# Side-chain requirements of a nanobody against S-adenosylmethionine decarboxylase

The starting design is a nanobody modelled against several strands and an adjoining helical segment of the S-adenosylmethionine decarboxylase proenzyme from a Limisphaerales bacterium. All structures and binding outcomes here are computed predictions, not measurements.

Target: MIGTHYILEMYNCPVDVLDNEGLIADAIKTAVERGGLTLLNLATHKFSPQGVTAIGLISESHISVHTWPEFGYCAVDVFTCGSPESAKIAVDHLLQVFKPEDYTIKKVKRGSKITPFPEPEQKKPSVCATTLN

Starting nanobody: EVQLVESGGGLVQPGGSLRLSCAASGSTDDTIIMAWYRQAPGKGRELVAGIINGRFTKYADSVKGRFTISRDNAKNTLYLQMNSLRPEDTAVYYCAFFLEGLGIFERDEYWGQGTLVTVSS

In silico complex, binder last:
Amino acid sequence: MIGTHYILEMYNCPVDVLDNEGLIADAIKTAVERGGLTLLNLATHKFSPQGVTAIGLISESHISVHTWPEFGYCAVDVFTCGSPESAKIAVDHLLQVFKPEDYTIKKVKRGSKITPFPEPEQKKPSVCATTLN
Amino acid sequence: EVQLVESGGGLVQPGGSLRLSCAASGSTDDTIIMAWYRQAPGKGRELVAGIINGRFTKYADSVKGRFTISRDNAKNTLYLQMNSLRPEDTAVYYCAFFLEGLGIFERDEYWGQGTLVTVSS
Repeated sequence: MIGTHYILEMYNCPVDVLDNEGLIADAIKTAVERGGLTLLNLATHKFSPQGVTAIGLISESHISVHTWPEFGYCAVDVFTCGSPESAKIAVDHLLQVFKPEDYTIKKVKRGSKITPFPEPEQKKPSVCATTLN
Repeated sequence: EVQLVESGGGLVQPGGSLRLSCAASGSTDDTIIMAWYRQAPGKGRELVAGIINGRFTKYADSVKGRFTISRDNAKNTLYLQMNSLRPEDTAVYYCAFFLEGLGIFERDEYWGQGTLVTVSS
């Protein structure tokens, strides 16, 4: 099984959202819950004078959030070997919370493109495709 | 480590132009934001302009339409083109680079020594 890696660049987000450690932590928790994922641990850090880094460890992958509030910038990484629908739900919730005026999303499938269609002996394991747990 | 050296400041009349340069040395590959700040006498340092991810630019309202931030990757140099200068643009201008640190909860920032811009008749 392959993992789906969503790389989000969010621009012109509200400064007060980007500098709110508790709101960002809650956003990750809600995104994981709505996506039907299992949150194992959540770590946050508030930088001085501004900015937040938050990382949610998920049984199948991770979510990371990095903010630079003065620049209105937020970098988000959602990586999961769960269903693409779970990842999309999580991403959509984060977009609703951060309210960027402009953003980009890159989707990167890990472990794909070996053959035009899967061979039985080449199926990926059900374990997430991150660089080891 | 990153070292930043600003140049191009000086005395200019209102309505004039200056181009500031910020030469960077050291490892800058992990730079997320490159920015110009300024500090007028008796005031705090304020953001003038920034480039995020080498692509998205942000400007303070007071300089929009007059200042342009840009970079030259080959020369590892950040620029600030300042046009239609006003007396209130008088300040020491600082270059700053913001990078992720080695740890996930670390961030590195590097600052130049500053270059003085004086806009006066």

Numbering is sequential along each chain and follows no antibody scheme. The binder's CDR1 lies against target W68, F71 and Y73, while its framework residues Y37 and L47 meet target E70 and F71. CDR2 extends the interface to target E9, Y11 and N12, and CDR3 reaches across the strands bearing target H45, T53 and I55.

Each mutant is compared with the reference, the best design so far. All substitutions are in the binder.

## 1. I104M, F105E, E106K

The CDR3 mutant I104M, F105E, E106K scores below the starting design. Binder F105 rests on target A43, T44, H45 and T53, whereas glutamate only grazes H45 and F47. Residue 104 shifts from target I55 to H45 and T53. Trading a broad aromatic face for a charge probably contributes to the loss.

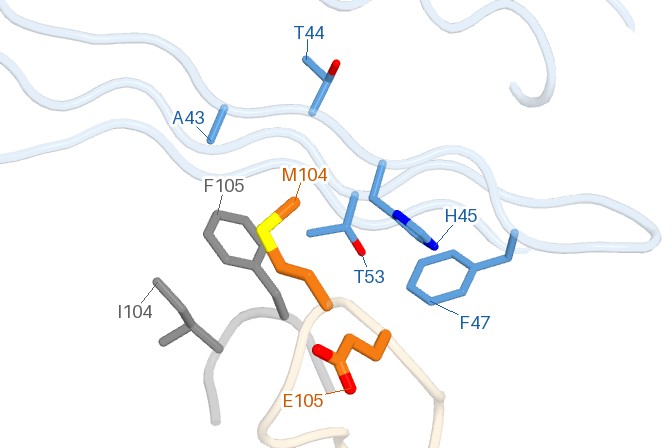
F105E and I104M near target H45, F47 and T53, with the old binder laid onto the new pose; old side chains are gray, new ones orange and target residues blue. Throughout, dashed lines are the polar contacts of just the one model drawn; the discussion ignores those that don't recur across predictions.

## 2. I32R, I52L, R107Q

Predicted affinity is far lower with I32R, I52L and R107Q, and the mutant cannot be placed reliably. In the reference, binder R107 lies against target F47 and W68 and hydrogen-bonds to T53 and the backbone of V52 and T67. Glutamine may be too short for this role, although both replaced isoleucines also contact target aromatics.

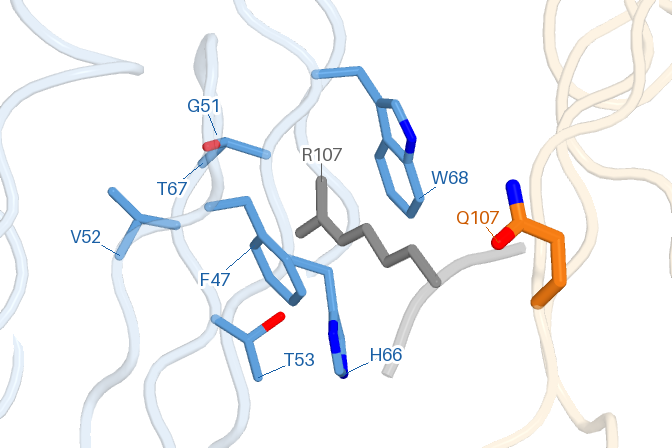
R107Q laid onto the reference pose, among target F47, V52, T53, T67 and W68.

## 3. N53M, F56Y, F105R

Together, N53M, F56Y and F105R are predicted to impair binding severely. In CDR2, methionine still touches target Y73 but loses the asparagine's hydrogen bonds to E9, Y11 and Y73, while binder Y56 preserves the old packing. Binder R105 finds no stable partner, and I32 leaves target Y73. Both polar and nonpolar losses plausibly matter.

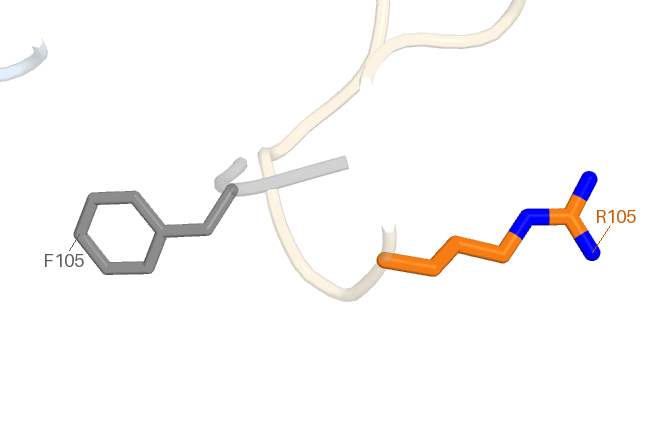
F105R with the old binder laid onto the new pose, and no target residue near enough to draw.

## 4. A35Y, I104W, R107I

The mutant carrying A35Y, I104W and R107I comes out far behind in the prediction. With no dependable complex, only the old contacts offer clues. Large rings may crowd target F71 and I55, and an isoleucine side chain cannot supply the hydrogen bonds of binder R107.

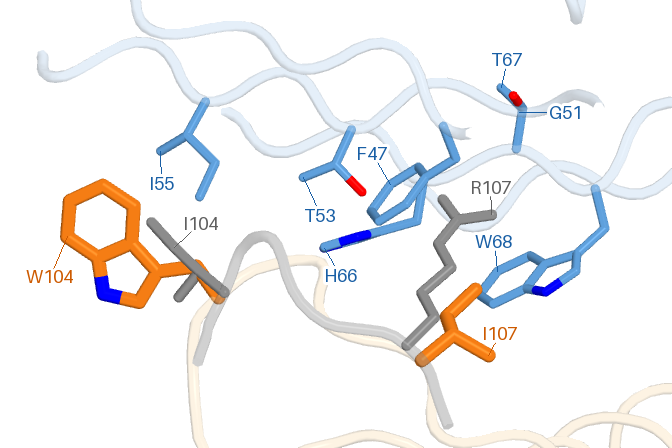
R107I and I104W on the reference pose, near target F47, T53, I55 and W68.

## 5. I52M, F56P, R107K

Combining I52M, F56P and R107K is predicted to be highly damaging, and the binding mode is unresolved. Lysine keeps the charge but lacks arginine's flat, multi-donor guanidinium group, which may be what this site requires. Proline could also distort CDR2 beside target Y11 and N12.

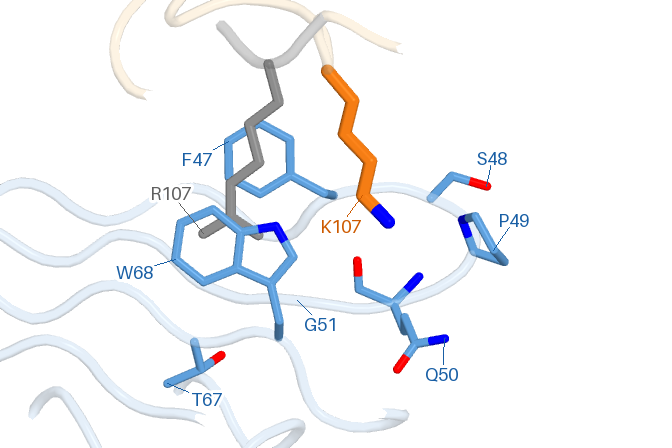
R107K superposed on the reference pose, beside target F47, G51, T67 and W68.

## 6. I33A, N53L, F105Y

With I33A, N53L and F105Y, the nanobody scores far below the reference and has no trustworthy placement. Alanine shortens a CDR1 side chain that reaches target W68 and F71, and leucine removes the polar amide of binder N53. Any effect of the added hydroxyl at binder position 105 cannot be separated from these changes.

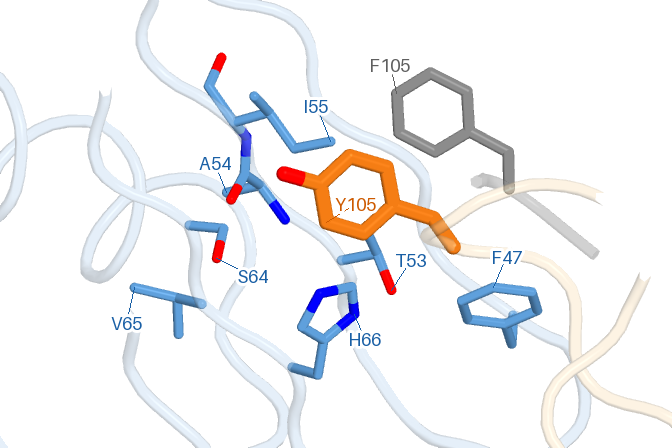
F105Y on the reference pose, near target F47, T53, I55 and H66.

## 7. G50E, F98S, R107M

G50E, F98S and R107M lower predicted affinity sharply, leaving the orientation uncertain. Binder G50 skims target F71 and binder F98 presses against it, so adding a carboxylate and removing a ring may spoil its nonpolar surroundings. Methionine also lacks arginine's hydrogen-bond donors.

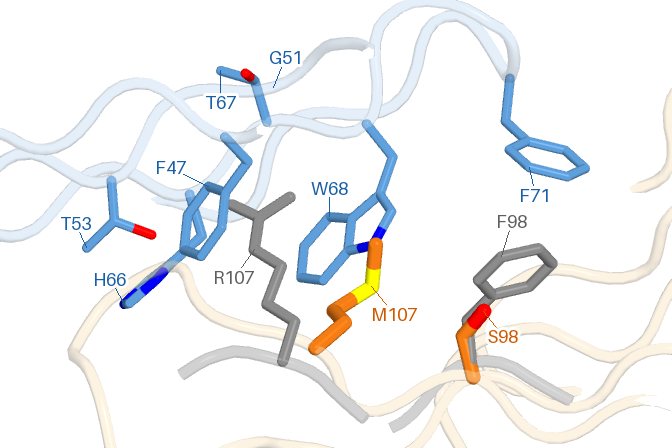
R107M and F98S laid onto the reference pose, with target F47, W68 and F71.

## 8. A35V, F56M, E106V

The substitutions A35V, F56M and E106V are predicted to impair binding greatly, and no convincing complex emerges. Binder A35 sits against target F71, where branched valine may not fit. Losing the ring beside target Y11, or the charge near target F47, could also contribute.

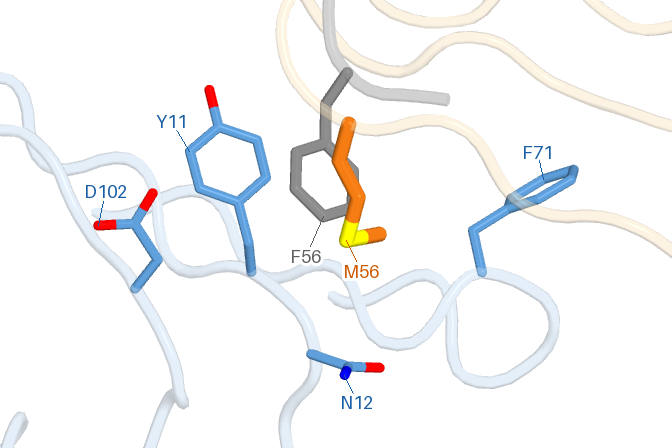
F56M beside target Y11, N12, F71 and D102.

## 9. R55H, F98H, I104P

The mutant carrying R55H, F98H and I104P comes out ahead in the prediction and becomes the reference. Binder H98 keeps a ring against target F71, and P104 retains the contact with target I55. Binder H55 brushes target Y11, whereas the arginine has no lasting contact. In the framework, Y37 loses its packing with target F71, and L47 with target E70. These contacts do not explain the gain, though proline might stiffen CDR3 in a suitable shape.

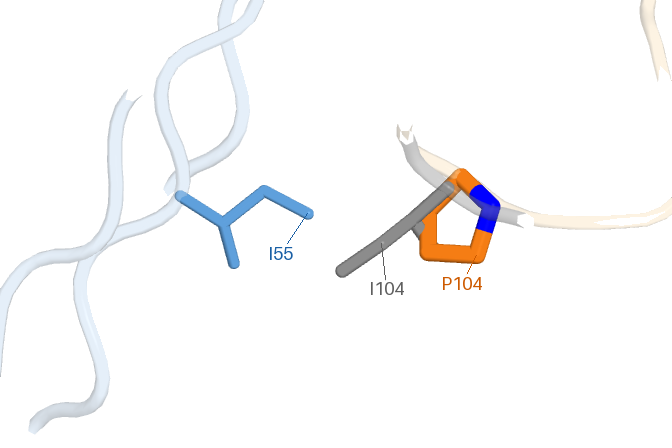
I104P beside target I55.

## 10. A35S, F56N, F105W

Adding A35S, F56N and F105W gives a mutant that scores below the new reference. Serine and tryptophan keep their predecessors' partners, but binder residue 56, which in the reference touches target Y11, N12 and D102, retains only Y11. Binder N53 loses its hydrogen bond to target Y11 and its packing with Y73. These CDR2 losses may outweigh the restored framework contacts and a new hydrogen bond from the binder's P104 backbone to target T53.

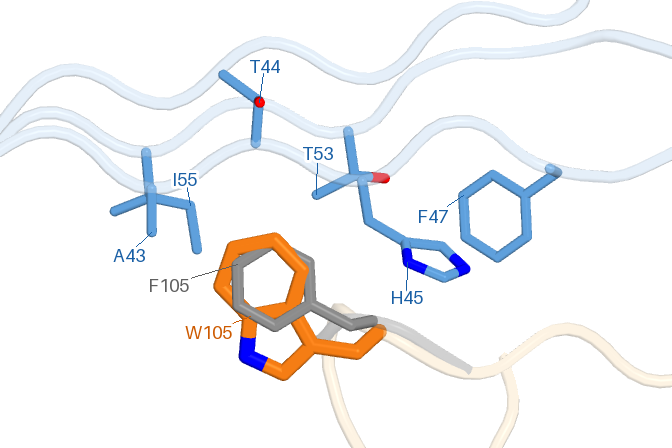
F105W with target A43, T44, H45, T53 and I55.

## 11. I32Q, I33T, G50Q

I32Q, I33T and G50Q are jointly predicted to be very damaging, and the nanobody's position is ill defined. The reference's CDR1 isoleucines cover target W68, F71 and Y73, an aromatic surface that polar replacements probably suit less well. Glutamine may also need more room than binder position 50 offers.

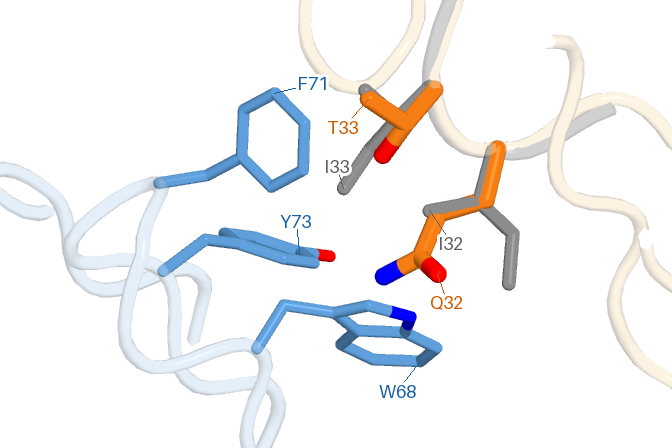
I32Q and I33T on the reference pose, facing target W68, F71 and Y73.

## 12. I32A, N53D, F105A

For I32A, N53D and F105A, predicted affinity is much lower, with no reliable bound structure. The alanines remove much of the nonpolar bulk facing target W68 and the patch around H45. Aspartate resembles asparagine in shape but lacks its donor group and might repel target E9.

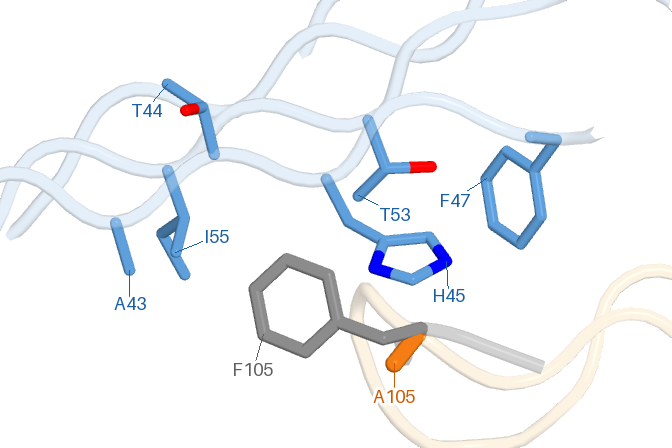
F105A near target A43, H45, T53 and I55.

## 13. F56H, K58V, L102A

F56H, K58V and L102A are predicted to improve binding, and all are carried forward. In CDR2, H56 keeps a ring on target Y11 while giving up N12 and D102. Binder K58 lies against target F71, whereas valine only skirts F71 and N12. Binder residue 102 has no persistent contact in either form. Packing also lapses between binder I52 and target F71, and between binder N53 and target Y73, so the contacts leave the improvement unexplained.

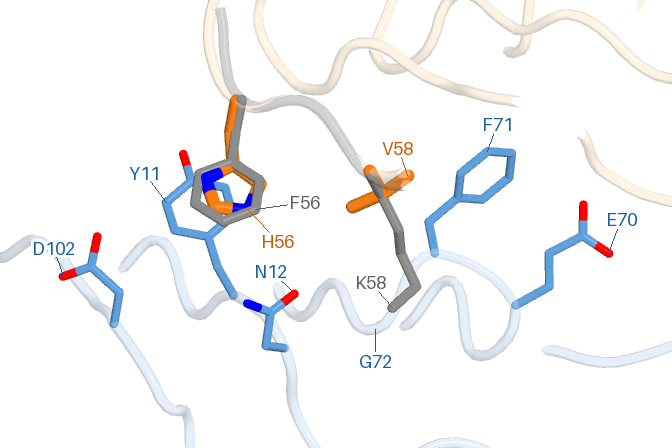
F56H and K58V near target Y11, N12, F71 and D102.

## 14. M34E, G101S, E106K

With M34E, G101S and E106K, the design comes out behind in the prediction. Binder positions 34 and 101 make no steady contact before or after, and 106 stays at the fringe of target F47. Binder L47 even regains target E70, and the P104 backbone hydrogen-bonds to target T53. The cause may be internal, since the residue corresponding to M34 usually points into a nanobody's core, where charge is costly.

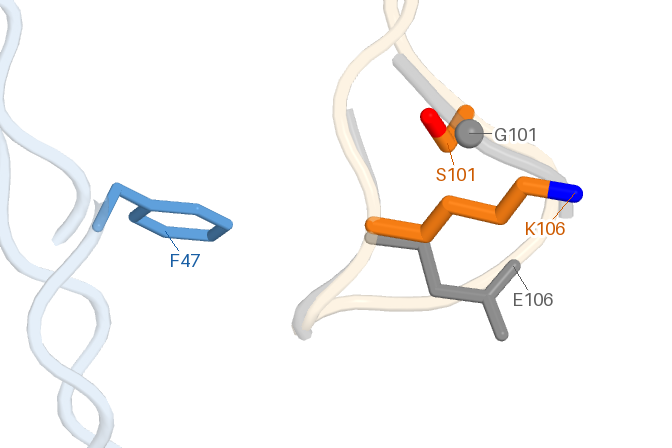
E106K and G101S with target F47.

## 15. A35G, N53S, R107M

The combination A35G, N53S, R107M scores far below the reference and yields no credible placement. Glycine removes the methyl group touching target F71, and serine may be too short to bridge target E9 and Y73. Methionine again forfeits the hydrogen bonds of binder R107.

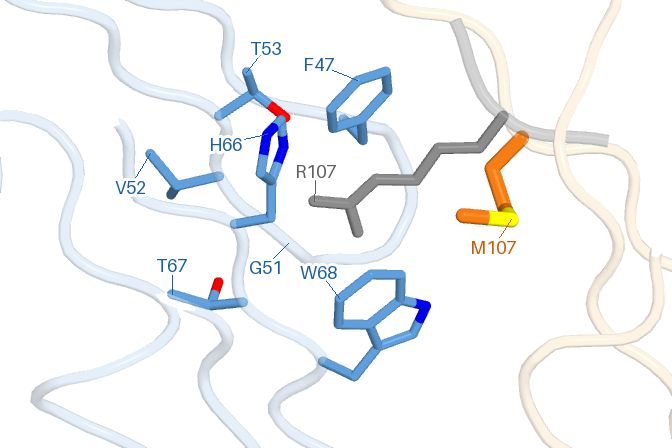
R107M among target F47, V52, T53, T67 and W68.

## The resulting design and what the target favors

Mutant 13 is the best design overall, carrying R55H, F56H, K58V, F98H, L102A and I104P. Its predicted affinity is higher than the starting design's, and its interface is modelled with confidence.

Final nanobody: EVQLVESGGGLVQPGGSLRLSCAASGSTDDTIIMAWYRQAPGKGRELVAGIINGHHTVYADSVKGRFTISRDNAKNTLYLQMNSLRPEDTAVYYCAFHLEGAGPFERDEYWGQGTLVTVSS

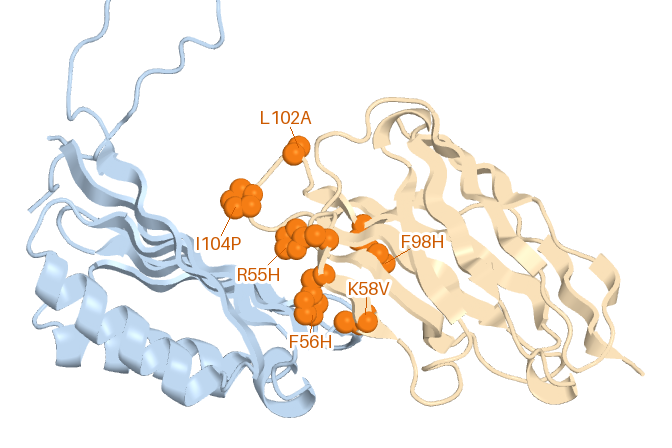
The whole final complex, with the target pale blue, the binder pale orange and side chains that differ from the start as orange spheres.

Because every mutant combines substitutions, preferences at single positions remain inferences. The predictions favor nonpolar cover for the target's aromatic residues Y11, W68, F71 and Y73, supplied by binder I32, I33, A35, L47 and I52. They also favor specific polar partners: binder R107 for target T53 and the nearby backbone, and binder N53 for target E9 and Y73. Binder Y37 hydrogen-bonds to target E70 but is never varied. At binder position 105, phenylalanine is preferred over the target strands bearing H45, T53 and I55.

There is more freedom at binder positions 56 and 98, where histidine preserves a ring contact, and at 104, which accepts proline. The predictions argue against replacing binder R107 or N53, even conservatively, against charged or small residues at 105, against shrinking the CDR1 isoleucines or making them polar, and against adding bulk at 35 or 50 beside target F71.